The surface covered by this 67-residue minibinder was mostly loop, a mix of hydrophobic side chains, serines and arginines, with a piece of helix and a short stretch of strand alongside. It belonged to a phosphodiester glycosidase domain-containing protein from Nitrobacteraceae.

Target sequence: MAATAALAAVAELALSGGALQAAQFNWVAIAPHVSVLRQATYKTPSGAEIKFTAVRFHLGYVRLRLVGTAEAVAAGREVKDGIAKSIVNGEQKAELLSYSLEGVFGHLKDKPLVLGAVGWAVSQRSPVQLGLLKIKGHTASNLVARSTFSAVLCLHDEAGYPGYDATVPVLFSSNDITKLNPRAAKCRDAVQVGPRIVEEGARRGITEAELRTPRYQRGIFFVDDPHRNDWPEKSRDSARNGYLLVTHNKVHLYDLQTMLLEKDLYNGGDPHWAVNVAGDDQTGLLINDGAEPELIENTLATVGSALIVEHRNN

Starting binder: MITPDVKKDKNGVIKAFLFYEDGKYIGEAEYNKEQVKLILEVSFGVDTSKLSNDELAKAIVESLKKD

Predicted starting complex, target first:
Amino acid sequence: MAATAALAAVAELALSGGALQAAQFNWVAIAPHVSVLRQATYKTPSGAEIKFTAVRFHLGYVRLRLVGTAEAVAAGREVKDGIAKSIVNGEQKAELLSYSLEGVFGHLKDKPLVLGAVGWAVSQRSPVQLGLLKIKGHTASNLVARSTFSAVLCLHDEAGYPGYDATVPVLFSSNDITKLNPRAAKCRDAVQVGPRIVEEGARRGITEAELRTPRYQRGIFFVDDPHRNDWPEKSRDSARNGYLLVTHNKVHLYDLQTMLLEKDLYNGGDPHWAVNVAGDDQTGLLINDGAEPELIENTLATVGSALIVEHRNN
Amino acid sequence: MITPDVKKDKNGVIKAFLFYEDGKYIGEAEYNKEQVKLILEVSFGVDTSKLSNDELAKAIVESLKKD
């Protein structure tokens, strides 16, 4: 762990030239092809501060899937002590823990490496997903007509590298779904999210409605462009990295766009696209890299669905 | 403001939540009776063991409105 972090920090300083500031993005490996930035700080040129934790995972070596919070809880319905049993006894919010990331994690039979909130629950006490939720080809919740929920995060399998099927995250507009785009019909899993904030490696314009959004804690899913076009076509290494980020402070999406465009975040790659996937008290990330899972934010918040990052079993 | 309602089959059994924002339908989510009972019991502390289908539907809508 420490040796890997030190090597990454040195490489970033050498690549960036180091003239303006020390490396801000010291990725630490927590598993093969999965790295984390814990409790990092970024300051925009205008002085806005973003405190965040992010996980990076190489899409050629992990599997991504969605789980609905209500389905996860129902599948593990043997909450032995009924409504009130809590892993964290002594807290007066014990029943709410059943629908938090920690609660969902506890009910999953196979414990993932990373579990992150995506989408929005309709309320603090109901795990019903507001917006499109599709899991294993089955739509559990339909698209909603809400302007800020302007995108759909789509996970689908493609014929991949020899001996390995890739999970490919693709970002559609909600209009693509409404217009019955045939590529969107192929999504294995899908969740309505938004807004999109980076597109084609550039800042996505913020509409009047999006500019009225106050500062919140934010969850962001994003991918890079690793510029490995000269890499052998047969190599899994040519796949993009996926990322899941949560902020620890309340931030404006505009400031997040600024950070997400920093090339140093991508270790020699470039930004590709980014979408807001969670907000306010429904922002959460759980990292399972040791004896006990680390719950990064909002341990008591109900989530409507979650993204699972796991090792592939090839 | 999101206002939920329920969709029922011919036997009064809950099949979905319907979502309205400021009175306008914006979408729905498929949920069955057992999922609704679980939400009521776990999230709202409601004993559902003797509730009819109509009573379950009323209870979940009332509970979500208070939330």

All structures and binding outcomes here were computational estimates, and none was measured.

At the start, the binder's second strand laid Phe17 and Phe19 on a patch formed by target Val122, Val128 and Leu130, while its third strand made backbone hydrogen bonds to target Ala140, Asn142 and Ala145. Binder Ser43, Phe44 and Asp67 gathered around target Arg125.

The first candidate, S43F, made for a worse predicted binder. Ser43, in the binder's first helix, had packed on target Arg125 and hydrogen-bonded to its backbone. The variant could not be placed reliably, perhaps because a phenyl ring needed more room than that loop allowed.

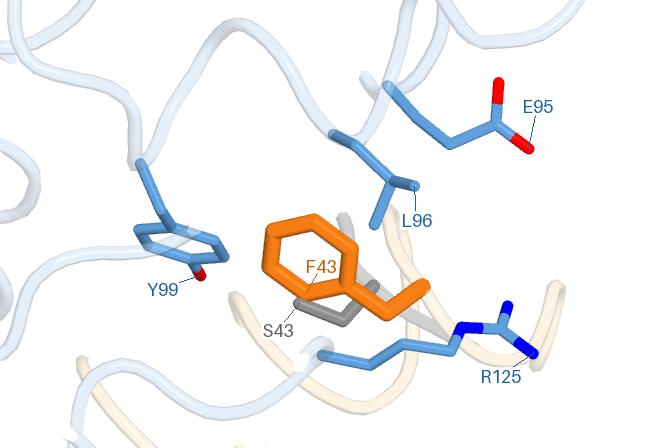
S43F laid onto the earlier pose near target Tyr99 and Arg125, with the old side chain gray, the new one orange and target residues blue. Each close-up shows one of several predicted models, with close polar atoms joined by dashes; some don't hold up in repeat predictions, and the text doesn't count them.

With A29W+F44D, the modelled complex seemed more loosely bound. Binder Ala29 had rested on target Ser141, and Phe44 on target Arg125. No convincing pose emerged, and either the added bulk or the lost ring could have been responsible.

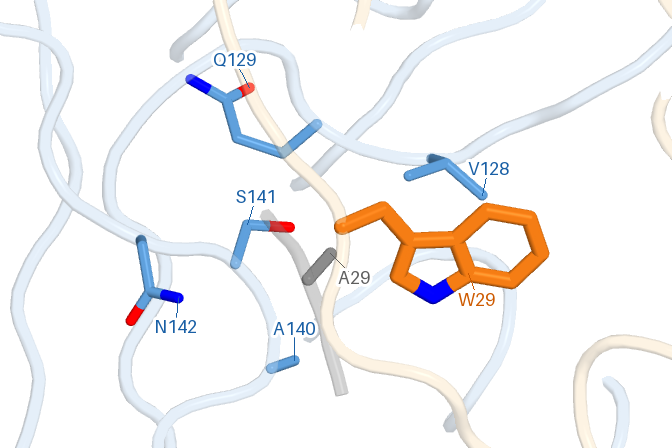
A29W beside target Gln129, Ser141 and Asn142.

The model suggested that S43E+D67K hindered recognition of the target. Both original residues had touched target Arg125, and Asp67 had hydrogen-bonded to target Ser123. A lysine might have been repelled by the arginine, but there was no dependable structure to check.

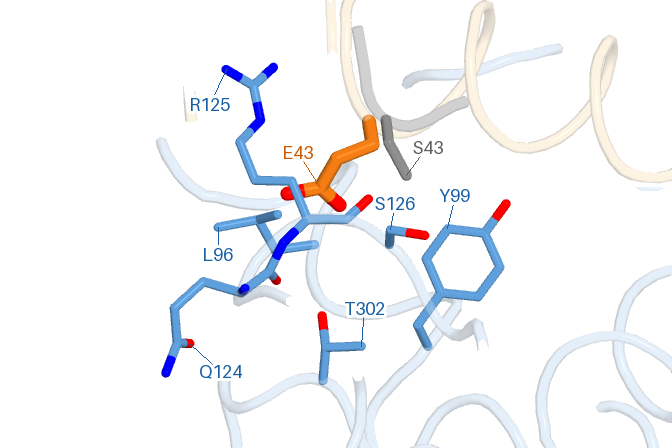
S43E laid onto the earlier pose near target Gln124, Arg125 and Ser126.

The predicted grip of the I26L+E30D+I39E+S43R variant loosened. It put a charge where binder Ile39 had covered target Pro127, set an arginine beside target Arg125, and altered two residues of the pairing strand. Its placement was uncertain, and the effects could not be separated.

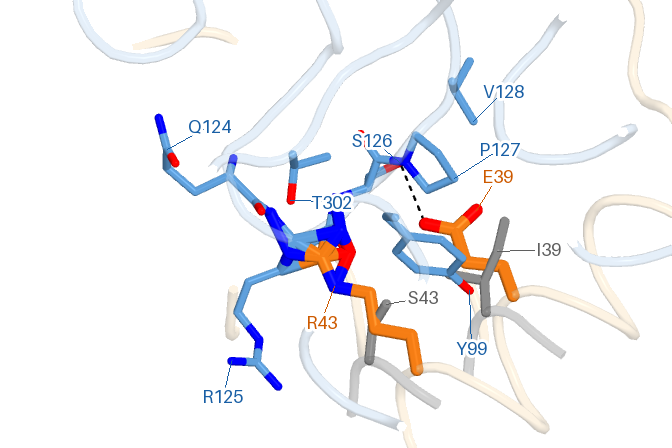
S43R and I39E with target Tyr99, Arg125 and Pro127.

L64I made for a far better predicted binder and became the running best. In the binder's second helix, Leu64 had only grazed target Ser126, whereas isoleucine packed on both Ser126 and Val122. Binder Ile2 also reached target Arg146, and binder Tyr31 gained hydrogen bonds to the backbone of target Pro127 and Gln129. Moving the branch closer to the main chain apparently improved the seating of the whole binder.

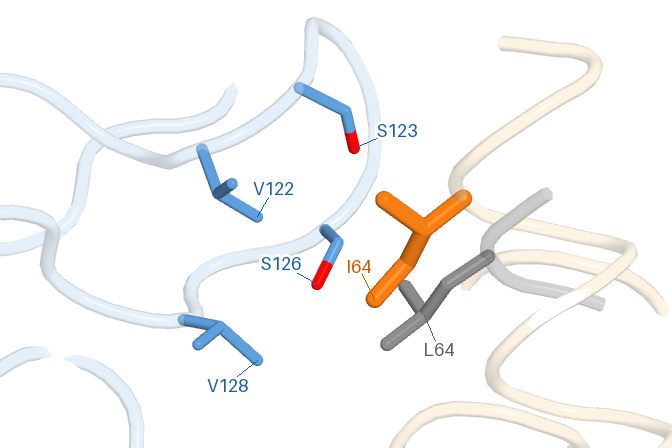
L64I with target Val122 and Ser126.

With D67E added, the computed complex seemed much more loosely bound. Glutamate kept the hydrogen bonds to target Ser123, Gln124 and Arg125 but no longer packed on Ser123. Binder Ile64 lost target Val122, Phe44 lost target Ser126, and Ile39 lost a backbone hydrogen bond to target Tyr99. The extra methylene may have pushed the binder off the loop.

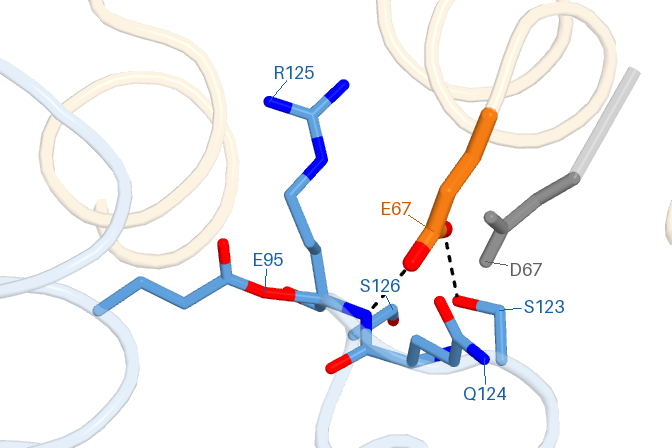
D67E with target Ser123, Gln124 and Arg125.

Modelling suggested that F19H severely hindered recognition. Binder Phe19 had spanned target Val122, Val128 and Leu130. Histidine yielded no trustworthy pose, probably because a smaller, polar ring was poor cover for three aliphatic side chains.

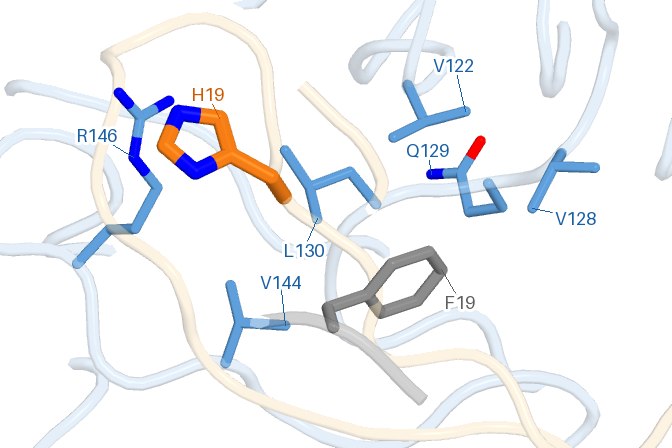
F19H laid onto the earlier pose near target Val122, Val128 and Leu130.

The predicted grip tightened with A29S+F44Y, and both substitutions were carried forward. Binder Ser29 added a hydrogen bond to target Ser141, Tyr44 preserved the packing on target Arg125 and Ser126, and Glu21 gained packing on target Arg146. Hydrogen bonds from binder Glu30, Tyr31 and Ile39 were lost, so this was a trade, and neither substitution could be credited alone.

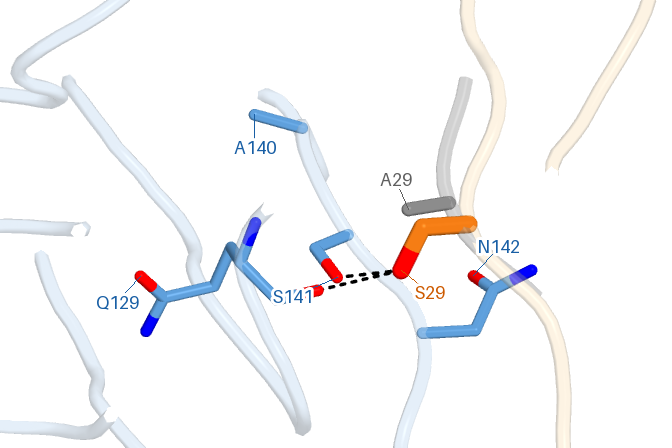
A29S with target Ser141 and Asn142.

F17L made for a better binder in the prediction and joined the running best. Leucine sat on target Val128 as phenylalanine had. Binder Ile2 shifted from target Arg146 to Val122, and Tyr31 lost its bond to target Gln129. The ring seemed dispensable, though these contacts did not clearly explain the gain.

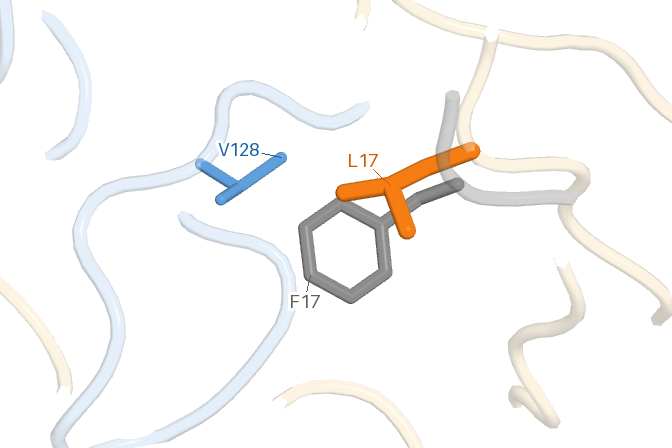
F17L with target Val128.

With I2V+D9E+V42Y+D67L, the modelled complex seemed far looser. Binder Val2 kept the same partners, Glu9 made no lasting contact, and Tyr42 exchanged target Leu97 for Val73. Leu67 gave up the aspartate's hydrogen bonds and its salt bridge to target Arg125, a plausible cause, though not an isolated one.

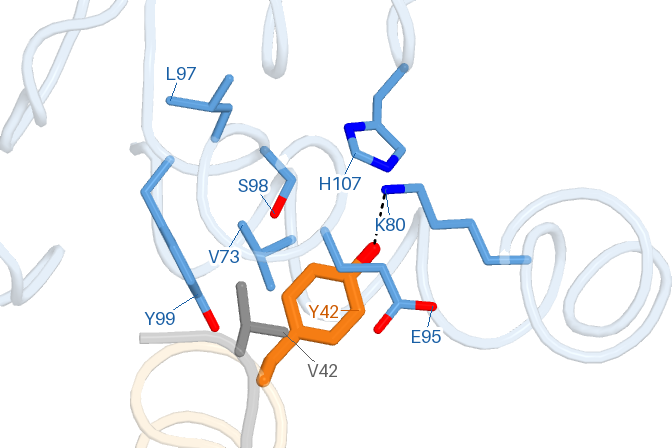
V42Y with target Val73, Leu97 and Tyr99.

The model indicated that D67S greatly hindered recognition. The binder found no reliable placement. Short and neutral, serine presumably could not both reach target Ser123 and replace the carboxylate's pairing with target Arg125. Together with the glutamate result, this suggested that length and charge both mattered.

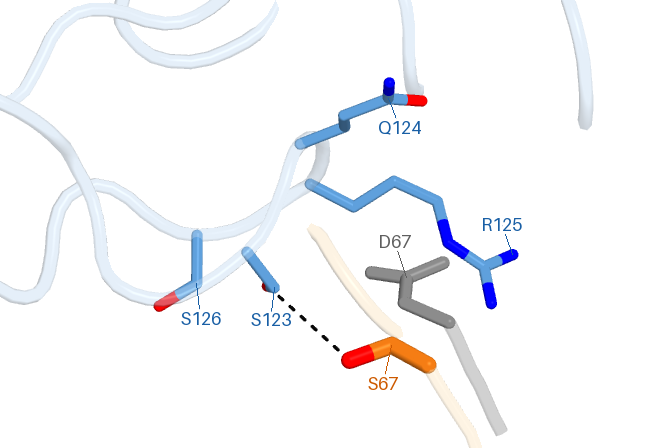
D67S with target Ser123 through Ser126.

The computed grip of the I26R variant loosened sharply. Binder Ile26 had packed on target Val144 and Ala145 and paired with the Ala145 backbone, whereas arginine merely brushed that segment. Binder Ile2 and Phe19 also came off target Leu130. New contacts from binder Ser29 and Tyr31 evidently did not make up for what looked like a lost hydrophobic anchor.

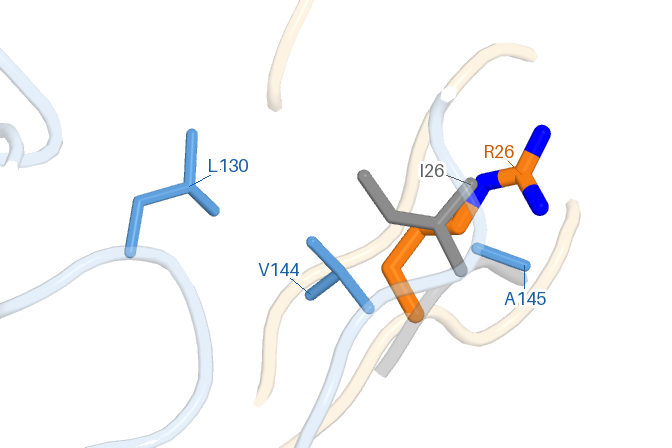
I26R with target Leu130, Val144 and Ala145.

E28V+S29A+V42P+D67E made for a far worse predicted binder. No clear pose survived. Proline probably disturbed the helix where binder Val42 had met target Leu97 and Tyr99, but the candidate also changed two residues facing target Ser141 and Asn142, and D67E had already been costly alone.

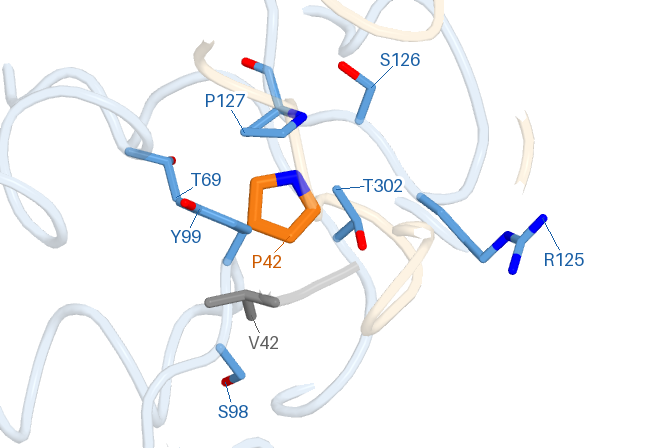
V42P laid onto the earlier pose near target Ser98 and Tyr99.

With L38K, the complex was predicted to be much more loosely bound. Leu38, on the binder's first helix, had lain against Val73 and Ala74 of the target helix. The variant's position was unresolved, and the cost of holding a charge against that nonpolar spot seemed the likely reason.

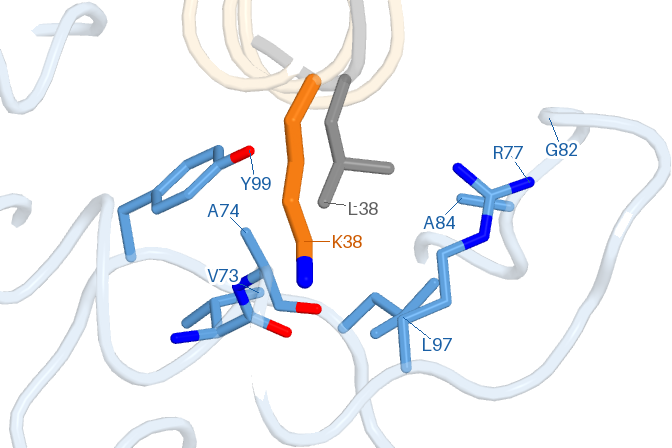
L38K laid onto the earlier pose near target Val73, Ala74 and Arg77.

The model suggested that F19V+I26F+L38D+Y44E badly hindered recognition. It resized the binder residues covering target Leu130 and Val144 and put acids in place of those packed on target Val73 and Arg125. With no credible pose, the damage could not be assigned to any one substitution.

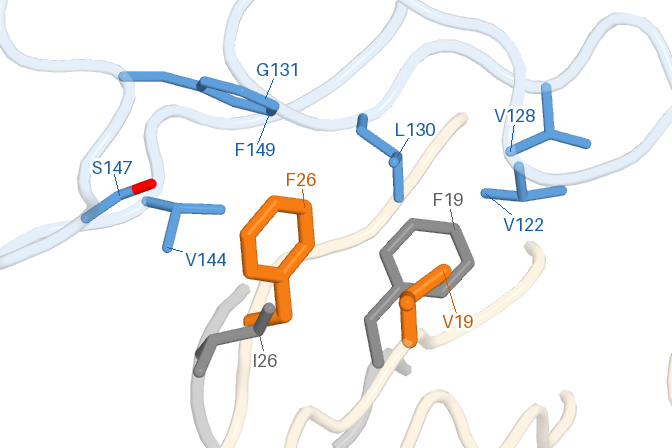
I26F and F19V with target Val122, Val128, Leu130 and Val144.

The expected grip of the Y44N variant loosened greatly. Binder Tyr44 had lain against target Arg125 and Ser126, while asparagine scarcely reached the arginine. Binder Val42, Ile64 and Asp67 each lost an interaction too, so the ring probably supported its neighbours as well.

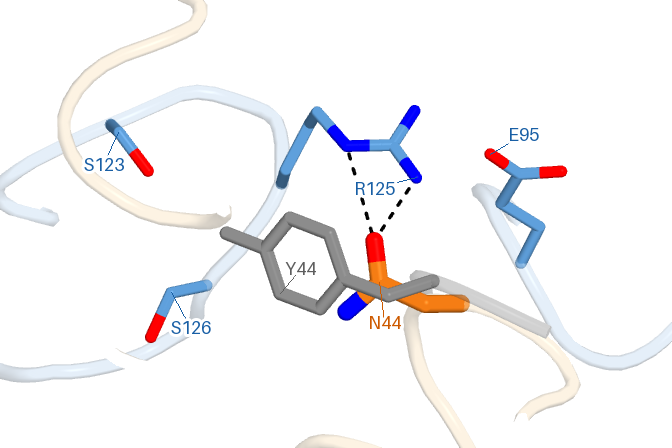
Y44N with target Ser123, Arg125 and Ser126.

V13D+E30N+S43A+I60L made for a better predicted binder and was kept. Binder positions 13 and 60 had no persistent target contact before or after, and Asn30 gave up the hydrogen bonds to target His138 and Ala140 that Glu30 had made in the running best. Binder Ala43 packed on target Tyr99 and bonded to target Arg125 through its own backbone. Meanwhile binder Ile2 gained target Arg146, Val42 gained target Val73, and Asp67 gained a bond to the backbone of target Ser126. A snug alanine was a reasonable explanation, but it was never tested alone.

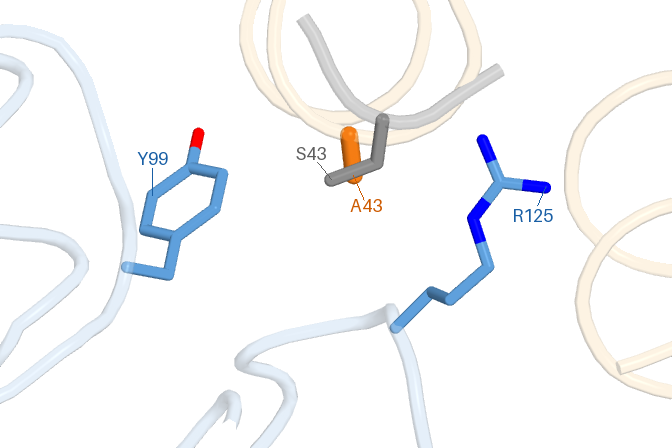
S43A with target Tyr99 and Arg125.

That candidate was the best overall, carrying V13D+F17L+A29S+E30N+S43A+F44Y+I60L+L64I. It had a confidently modelled interface and was predicted to bind far better than the start.

Final binder: MITPDVKKDKNGDIKALLFYEDGKYIGESNYNKEQVKLILEVAYGVDTSKLSNDELAKALVESIKKD

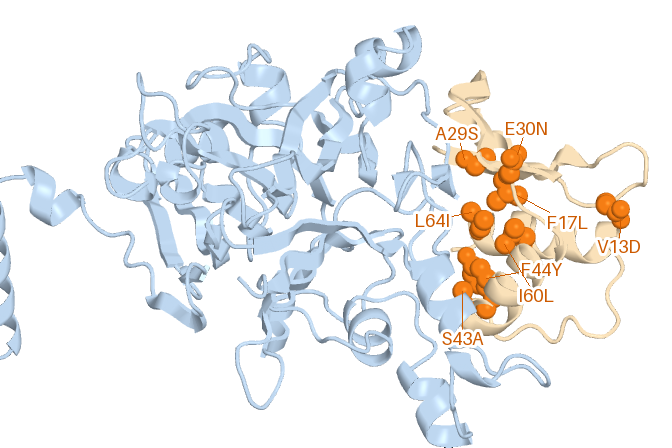
The final complex, with the target pale blue, the binder pale orange and side chains that differ from the start as orange spheres.

The predictions favored hydrophobic cover from four binder residues: Phe19 on target Val122, Val128 and Leu130, Ile26 on target Val144 and Ala145, Leu38 on target Val73 and Ala74, and Ile64 on target Val122 and Ser126. Leucine was preferred to phenylalanine at binder position 17. Around target Arg125, they favored a small residue at binder position 43, an aromatic ring at 44 and aspartate at 67. The best design also hydrogen-bonded Ser29 to target Ser141 and paired its Glu21 and Glu41 with target Arg146 and Arg77, though those contributions were never isolated. The predictions argued against polar or charged replacements at binder positions 19, 26 and 38, bulk at 43, loss of the ring at 44, and every replacement tried for Asp67, even glutamate.